# Binder substitutions against a DUF1566 protein

The target is a DUF1566 domain-containing protein from Allofranklinella schreckenbergeri, possibly just one domain of it.

Target sequence: MLQVCGLDGCGVLSMLLLGRRACVALTLSLLSATHAQDCPSSAPSRFVGRGAEVKDVHTGLVWARCSVGQVWNGHDCMGAPDVMTYAEALQYAQRQRGWRLPEVKELASLLDWACAQPAIDETVFPNTPSRFFWTATRRYSAGADGVWCVNFADGSIKWSGRDSHSGAVRLLRVAHE

Starting minibinder: MKKYKYKDYDFYVRDDDDDDDIYIYLLYRRGDDIKFARLSFDNDSDDDVDIEELLEEFIDIIEDLF

A model of the two together, with the target as the first chain:
Amino acid sequence: MLQVCGLDGCGVLSMLLLGRRACVALTLSLLSATHAQDCPSSAPSRFVGRGAEVKDVHTGLVWARCSVGQVWNGHDCMGAPDVMTYAEALQYAQRQRGWRLPEVKELASLLDWACAQPAIDETVFPNTPSRFFWTATRRYSAGADGVWCVNFADGSIKWSGRDSHSGAVRLLRVAHE
Amino acid sequence: MKKYKYKDYDFYVRDDDDDDDIYIYLLYRRGDDIKFARLSFDNDSDDDVDIEELLEEFIDIIEDLF
Repeated sequence: MLQVCGLDGCGVLSMLLLGRRACVALTLSLLSATHAQDCPSSAPSRFVGRGAEVKDVHTGLVWARCSVGQVWNGHDCMGAPDVMTYAEALQYAQRQRGWRLPEVKELASLLDWACAQPAIDETVFPNTPSRFFWTATRRYSAGADGVWCVNFADGSIKWSGRDSHSGAVRLLRVAHE
Repeated sequence: MKKYKYKDYDFYVRDDDDDDDIYIYLLYRRGDDIKFARLSFDNDSDDDVDIEELLEEFIDIIEDLF
């Protein structure tokens, strides 16, 4: 996914008023603008909201609209998120009957790289913390114990050593038929 | 800055002395589409992290997204 300039970015190129080169540069800028999308980039019908929950029809998963610690007020997620160590996140999720921590592939499916700070559609997930989120996906490799995370500050996938920092949590459940 | 190949992907590694994290950038092209993804990891362990195992799992994660 490339961020490309429109007329504003071509404004930078237009300062080079170089005859035929300027025409070529303008053409490339217009072509480079193809498929550049405003945030959000997901299809409008992908997410179906029902109160504090939202179903992703692409995956069939049901997500909490708010990050843990925030409160749904009917259209927004209010308040500061809870940030937790990994051990705290596991314990918290265990107490939420029917809900669980997402696996990294599940949580990463919410990334919208057309968005930034946070890299997610905030019309669906309002006031999402612009930071990394824990997942249930652990990795042990060559004596290193770590957890896969999704960082909505910049849309990165992070492998992190266990419990050195606090992360946010978004829970999900599998829809009952 | 090191370059790695895995499953026809090119990865570029950036080791920033000012940051505790190591960043790996994937620029993936198939046809006319160009995809960009970023892996980061911290190095808190006493042991070396197996970068090839991390790259394999990272690719598996992002291929489901693309």

All structures and binding outcomes here are computed predictions, and none comes from an assay.

## 1. Leu54Phe

Q: The binder's helical Leu54 rests against target Trp148 and Trp159. Is the Leu54Phe variant a weaker or stronger predicted partner?

A: Weaker, it appears, so the starting design remains the parent sequence, the best so far. Phenylalanine meets the same tryptophans, but the binder shifts, perhaps to accommodate the bulkier ring.

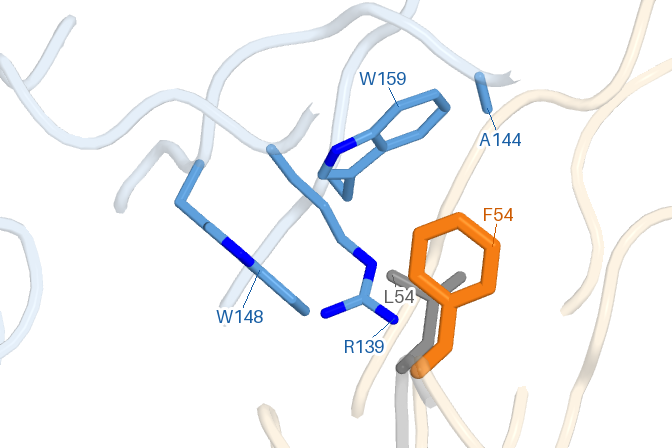
Leu54Phe near Trp148 and Trp159, with the old side chain gray, the new one orange and target residues blue. These views use one predicted model apiece and draw its polar contacts as dashes; the description keeps to bonds found in a majority of the models.

## 2. Lys35Arg, Leu39Ile and Ser40Ala

Q: In the binder's fourth strand, Lys35 has no steady partner, Leu39 contacts target Trp148, and Ser40 forms backbone hydrogen bonds with target Ile157 and Trp159. What happens to predicted affinity with Lys35Arg, Leu39Ile and Ser40Ala together?

A: It falls, and all three are dropped. Arg35 stays free and Ile39 keeps Trp148. Ala40 touches target Lys158 but loses the bond to Ile157. Looser strand pairing may be responsible, though no single substitution can be blamed.

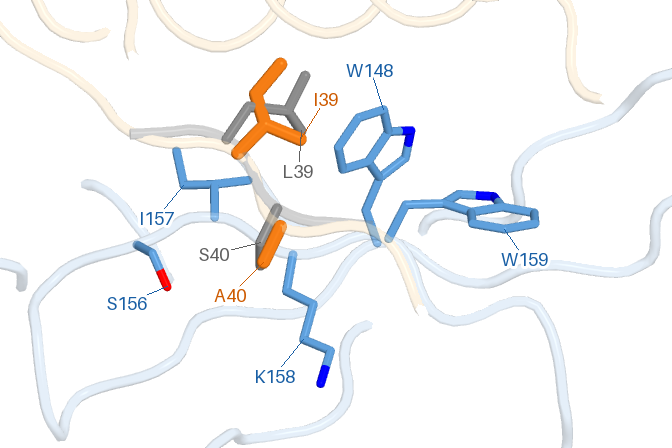
Ser40Ala and Leu39Ile beside target Trp148, Ile157, Lys158 and Trp159.

## 3. Arg14Gln

Q: Arg14, in the binder's second strand, makes no lasting target contact. True or false: Arg14Gln would cost some predicted binding.

A: False; modelled binding is retained, and the parent sequence stays. Glutamine finds no partner either, so the charge here probably matters little.

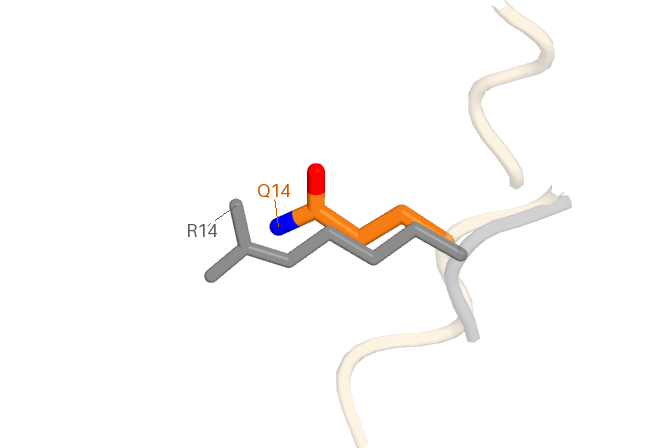
Arg14Gln, with the old binder laid onto the new pose and no target residue close enough to draw.

## 4. Phe58Met

Q: Phe58, on the binder's helix, leans against target Ile157. Does Phe58Met make a weaker or stronger predicted partner?

A: Much weaker, it appears, and it is discarded. The binder cannot be placed reliably, so the new contacts are unknown. A flexible chain may be a poor replacement for a rigid, nonpolar ring here.

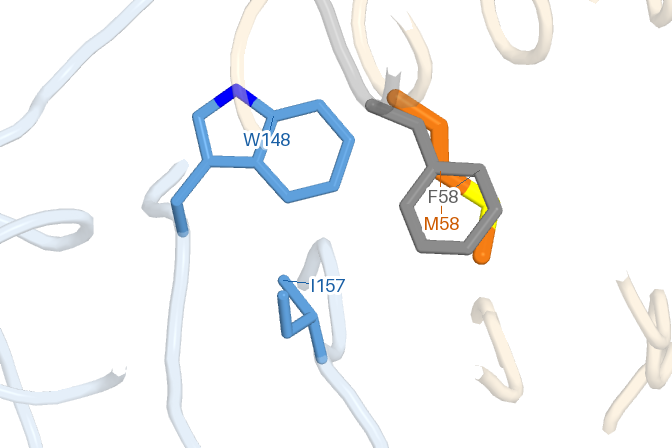
Phe58Met with target Trp148 and Ile157.

## 5. Asp44Glu

Q: The binder's loop residue Asp44 has no stable hold on the target. What happens to computed affinity when Asp44Glu is introduced?

A: It holds steady, and the parent sequence is unchanged. The longer side chain reaches target Arg162, but a contact from a presumably mobile loop seems to add little.

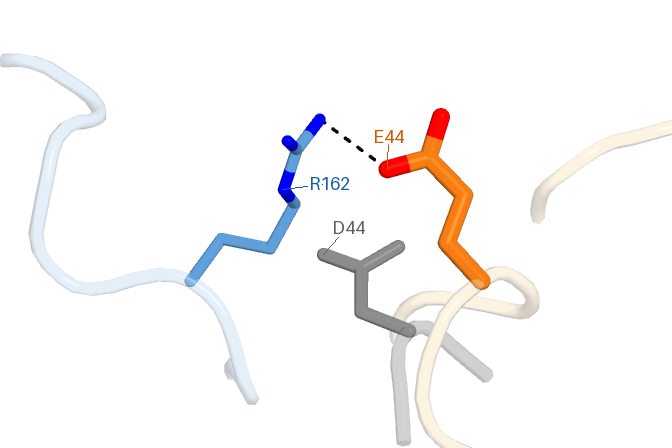
Asp44Glu near target Arg162, with the old binder laid onto the new pose.

## 6. Ser40Phe

Q: Binder Ser40 pairs through its backbone with target Ile157 and Trp159. True or false: Ser40Phe would reduce predicted binding.

A: False; it is about the same, and Ser40 stays. The backbone bonds survive, which probably explains why a large ring is tolerated. Elsewhere, binder Ala37 gains contact with target Trp113, while binder Asp21 loses its salt bridge to Lys158.

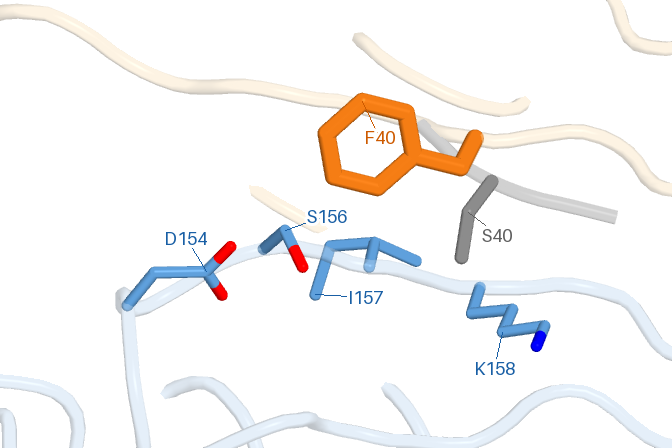
Ser40Phe alongside target Asp154, Ser156, Ile157 and Lys158.

## 7. Asp50Leu

Q: Asp50, in a binder loop, only grazes target Ser141 and Ala142. Is the Asp50Leu variant a weaker or stronger partner in the model?

A: Apparently neither, so it is not adopted. Leucine settles against Ala142, but an alanine probably offers too little nonpolar surface to matter.

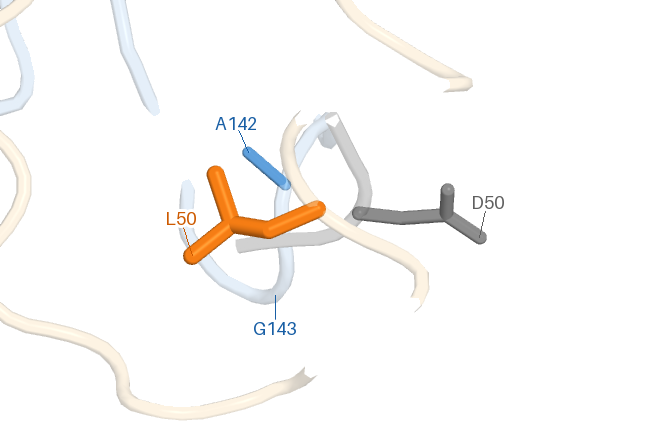
Asp50Leu near target Ala142 and Gly143, with the old binder laid onto the new pose.

## 8. Phe36Ile, Asp47Tyr and Phe58Tyr

Q: The binder's strand residue Phe36 brushes target Met1, its loop residue Asp47 contacts Gly143, and its helical Phe58 contacts Ile157. What happens to predicted affinity with Phe36Ile, Asp47Tyr and Phe58Tyr?

A: It falls, and none is kept. Ile36 skims target Trp113, and Tyr47 reaches Ala142, Ala144 and Trp159. Tyr58 makes only glancing contact with Trp148 and Ile157. Its hydroxyl may suit this nonpolar patch poorly, though its effect is not isolated.

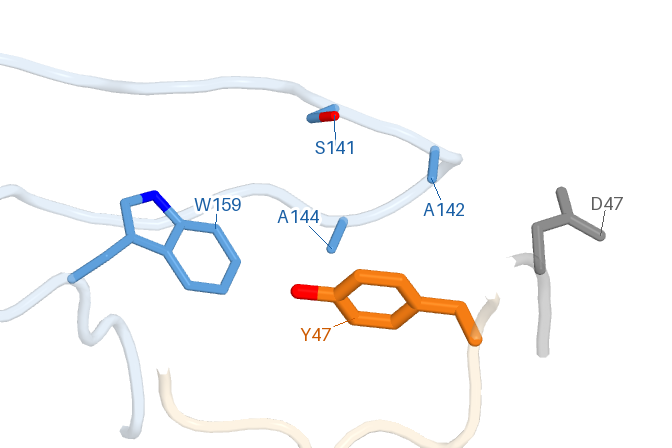
Asp47Tyr among target Ser141, Ala142, Ala144 and Trp159, with the old binder laid onto the new pose.

## 9. Phe36Ala, Asp42Pro and Asp50Glu

Q: Binder Phe36 and Asp50 lie at the fringe of the interface. Asp42, in the fourth strand, hydrogen-bonds to target Ser160 and the backbones of Trp159 and Gly161. True or false: Phe36Ala, Asp42Pro and Asp50Glu together would cost predicted binding.

A: False; the modelled gain is large, and this becomes the parent sequence. Ala36 and Glu50 have no steady partners, while Pro42 gives up the hydrogen bonds and lies against Trp159. As the binder shifts, its Tyr28 and Ala37 meet target Trp113 and its Leu39 meets Ile157, although Leu54 leaves Trp159 and Phe58 leaves Ile157. Better nonpolar packing overall may explain the gain, but the credit belongs to the three substitutions jointly.

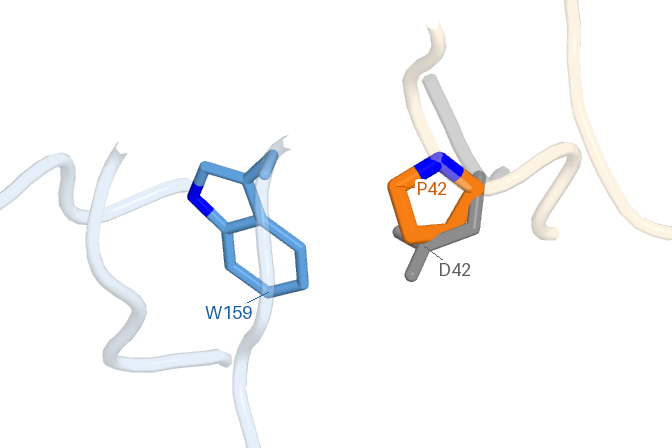
Asp42Pro beside target Trp159, with the old binder laid onto the new pose.

## 10. Phe41His, Ile61Met and Leu65Lys

Q: The binder's strand residue Phe41 contacts target Arg139, Trp148 and Trp159. On its helix, Ile61 meets Val104, Trp148 and Ile157, and Leu65 meets Ala108, Ser109, Leu111 and Trp113. Do Phe41His, Ile61Met and Leu65Lys make a weaker or stronger predicted partner?

A: Far weaker, it appears, and the set is rejected. No trustworthy binding arrangement emerges. Three nonpolar contact residues change at once, so the cause cannot be assigned.

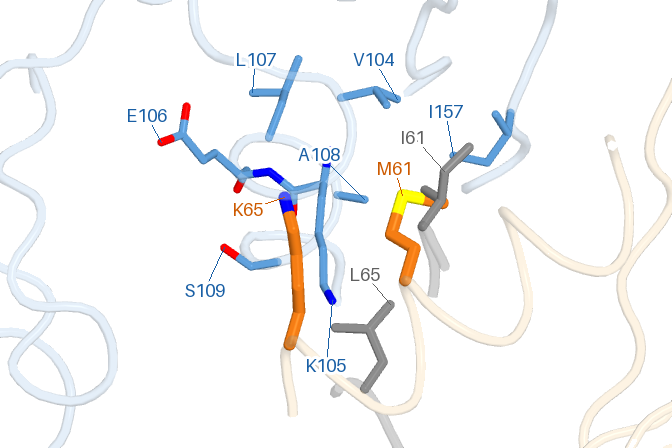
Ile61Met and Leu65Lys near target Val104, Ala108, Ser109 and Ile157, with the variant laid onto the earlier design's pose.

## 11. Ser40Tyr

Q: Binder Ser40 still pairs with the backbones of target Ile157 and Trp159. What happens to modelled affinity with Ser40Tyr?

A: It holds steady, and serine stays. Tyrosine preserves the pairing and lies against target Lys158. Binder Asp21 loses its salt bridge to that lysine, while Asp44 gains one to Arg162. Again, the backbone seems to matter more than the side chain.

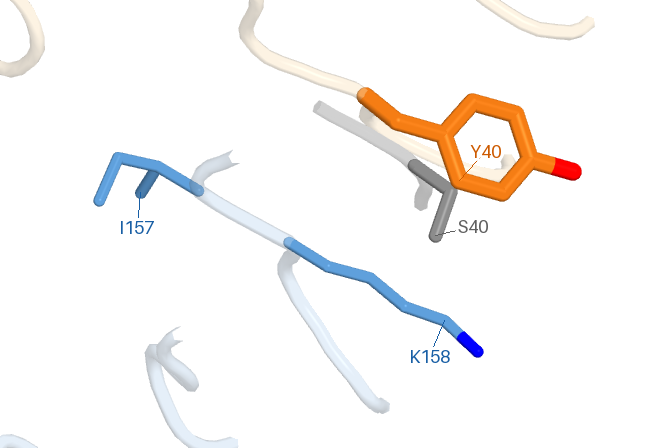
Ser40Tyr with target Ile157 and Lys158.

## 12. Phe41Leu

Q: Binder Phe41 nestles among target Arg139, Trp148 and Trp159. True or false: Phe41Leu would cost predicted binding.

A: True, much is lost in the model, so Phe41 remains. Leucine makes only slight contact with Trp159, and binder Glu53 loses its salt bridge to Arg139. The site probably needs a broad aromatic face to span the tryptophans and arginine.

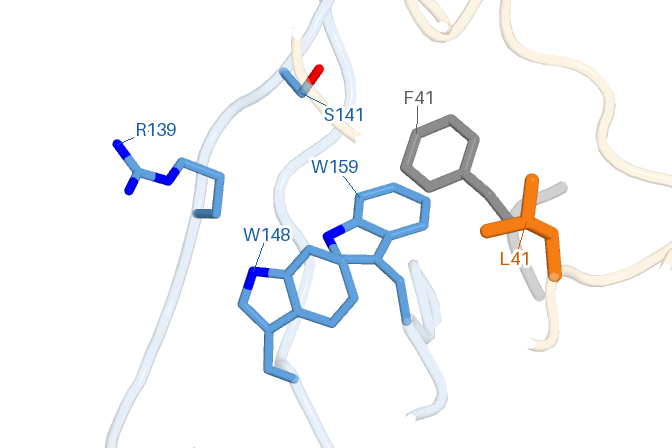
Phe41Leu among target Arg139, Ser141, Trp148 and Trp159.

## 13. Asp64Trp

Q: Asp64, late in the binder's helix, forms a salt bridge with target Lys105. Is the Asp64Trp variant a weaker or stronger predicted partner?

A: Much weaker, it appears, and it is set aside. Tryptophan touches Lys105 without pairing with its charge, though binder Asp60 picks up a bridge. Binder Phe41 loses Arg139 and Trp148, and Leu39 loses Ile157, suggesting that the bulky ring unseats the wider interface.

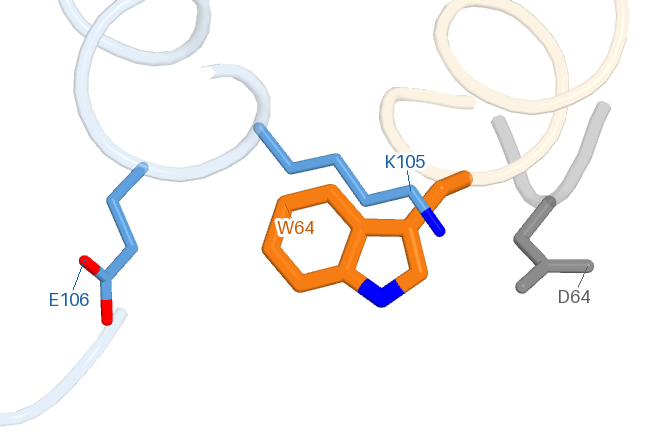
Asp64Trp near target Lys105 and Glu106, with the old binder laid onto the new pose.

## 14. Asp64Glu

Q: Binder Asp64 again starts out paired with target Lys105. What happens to predicted affinity with Asp64Glu, which keeps the charge?

A: It falls sharply, and Asp64 stays. The salt bridge survives, so charge alone is not enough. As with tryptophan, binder Leu39 loses Ile157 and Phe41 loses Arg139. Aspartate's short reach may suit the best seating, though the local contacts do not explain so large a drop.

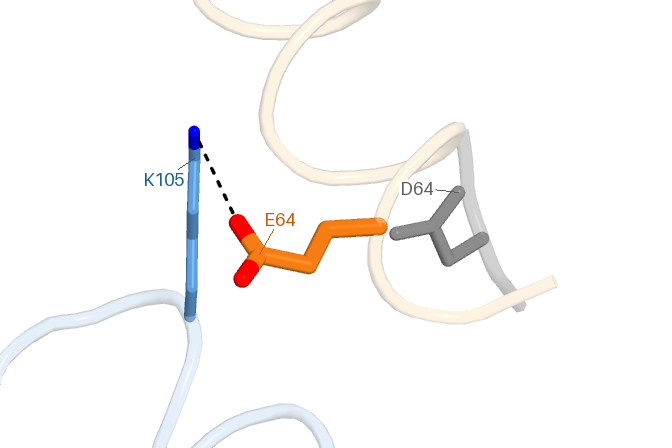
Asp64Glu with target Lys105.

## 15. Leu65Lys

Q: Leu65, at the end of the binder's helix, contacts target Ala108, Ser109, Leu111 and Trp113. True or false: Leu65Lys alone would cost predicted binding.

A: False; modelled binding improves, giving a new parent sequence. Lysine still lies against Leu111 and Trp113 and adds a hydrogen bond to the Leu111 backbone. Its long hydrocarbon stem and polar tip seem to suit this mixed surface. Binder Arg30 also bonds to the Trp113 backbone, and Asp60 bridges to Lys105. Variant 10's loss therefore probably involves Phe41His, Ile61Met or both.

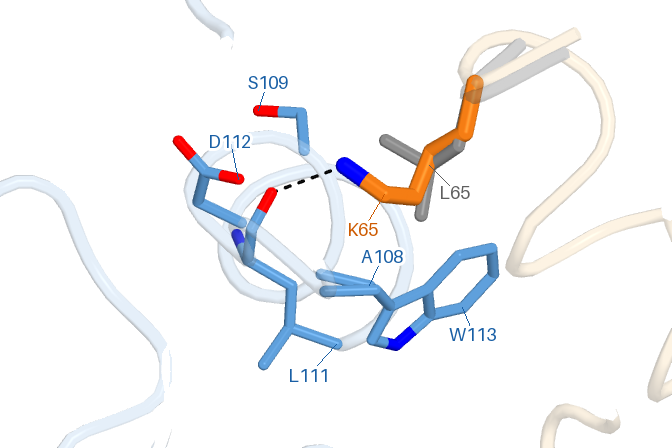
Leu65Lys near target Ala108, Ser109, Leu111 and Trp113.

## 16. Arg14Gln, Ser40Tyr and Phe41His

Q: Binder Arg14 is free, Ser40 pairs with the target strand, and Phe41 contacts target Arg139, Ser141, Trp148 and Trp159. Do Arg14Gln, Ser40Tyr and Phe41His make a weaker or stronger predicted partner?

A: Far weaker, it appears, and none is carried forward. Gln14 stays free, and Tyr40 keeps the pairing and touches Lys158. His41 hydrogen-bonds to Ser141 and retains Trp159, but loses Arg139 and Trp148. The other two substitutions are neutral alone in earlier parent sequences, making the smaller, more polar histidine the likeliest cause.

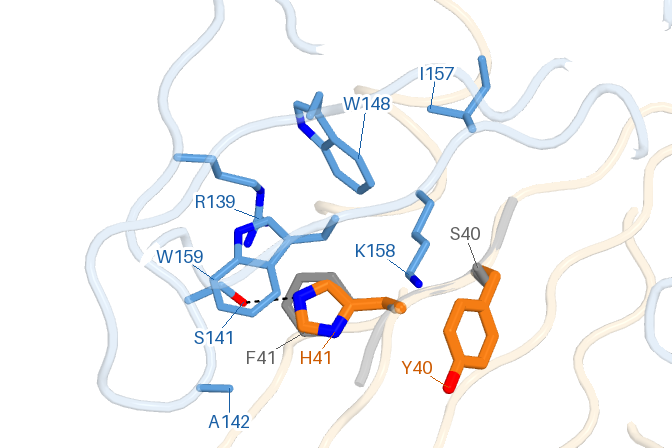
Phe41His and Ser40Tyr near target Arg139, Ser141, Trp148, Lys158 and Trp159, with the old binder laid onto the new pose.

## 17. Lys65His

Q: Binder Lys65 bonds to the backbone of target Leu111 and lies along Leu111 and Trp113. What happens to computed affinity with Lys65His?

A: It falls, so lysine stays. Histidine touches Ser109, Leu111 and Trp113, but bonds to the Ala108 backbone instead. The binder's Arg30 bond to Trp113 and Asp64 bridge to Lys105 disappear. The shorter ring may draw the helix end into a poorer position.

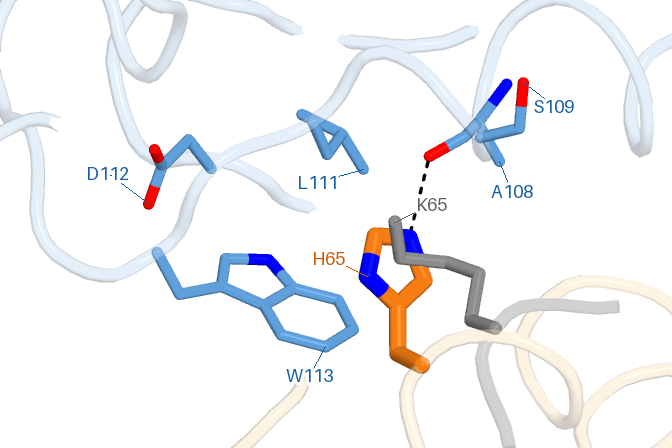
Lys65His near target Ala108, Ser109, Leu111 and Trp113.

## 18. Leu39Phe, Pro42Asp and Ile61Met

Q: Binder Leu39 and Ile61 both contact target Trp148 and Ile157, Ile61 also meets Val104, and Pro42 rests against Trp159. True or false: Leu39Phe, Pro42Asp and Ile61Met would cost predicted binding.

A: True, the modelled loss is large, and the parent sequence stands. The binder's placement is too uncertain to read contacts from. Crowding around Trp148 or removal of the proline could contribute. Ile61Met appears here and in variant 10, but is never tested alone.

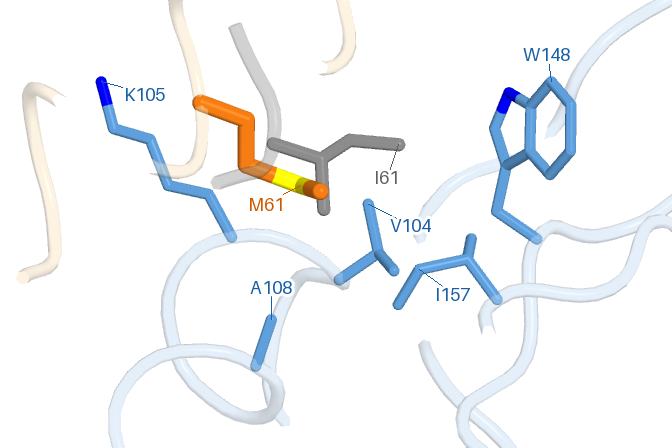
Ile61Met near target Val104, Trp148 and Ile157, with the variant laid onto the earlier design's pose.

## What this target wants from a binder

The best design is variant 15, carrying Phe36Ala, Asp42Pro, Asp50Glu and Leu65Lys. Its interface is modelled with confidence, and its predicted binding is far better than the starting design's.

Final sequence: MKKYKYKDYDFYVRDDDDDDDIYIYLLYRRGDDIKAARLSFPNDSDDDVEIEELLEEFIDIIEDKF

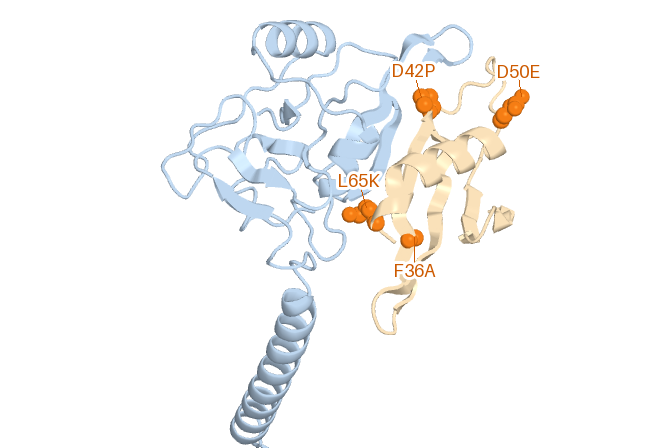
The final complex, with the target pale blue, the binder pale orange and side chains that differ from the start as orange spheres.

The predictions favor a binder strand that pairs with target Ile157 and Trp159 through the backbones of Arg38 and Ser40, with some side-chain freedom at position 40. They favor phenylalanine at 41, spanning target Arg139, Trp148 and Trp159, and aliphatic Leu39, Leu54 and Ile61 around Trp148. Pro42 against Trp159 is supported only together with Ala36 and Glu50.

Around this core, the modelled binder complements the target's charges: Glu53 and Glu57 meet Arg139, Asp21 meets Lys158, Arg38 meets Asp154, and Asp60, Glu63 and Asp64 meet Lys105. Position 64 does best with the short aspartate. Position 65 does best with lysine, which bonds to the Leu111 backbone and joins binder Tyr28, Ala37, Ile62 and Phe66 around target Trp113.

The predictions argue against smaller or more polar residues at 41, phenylalanine at 54, methionine at 58, larger side chains at 64 and histidine at 65. Extra loop contacts from positions 44 and 50 bring no computed benefit on their own.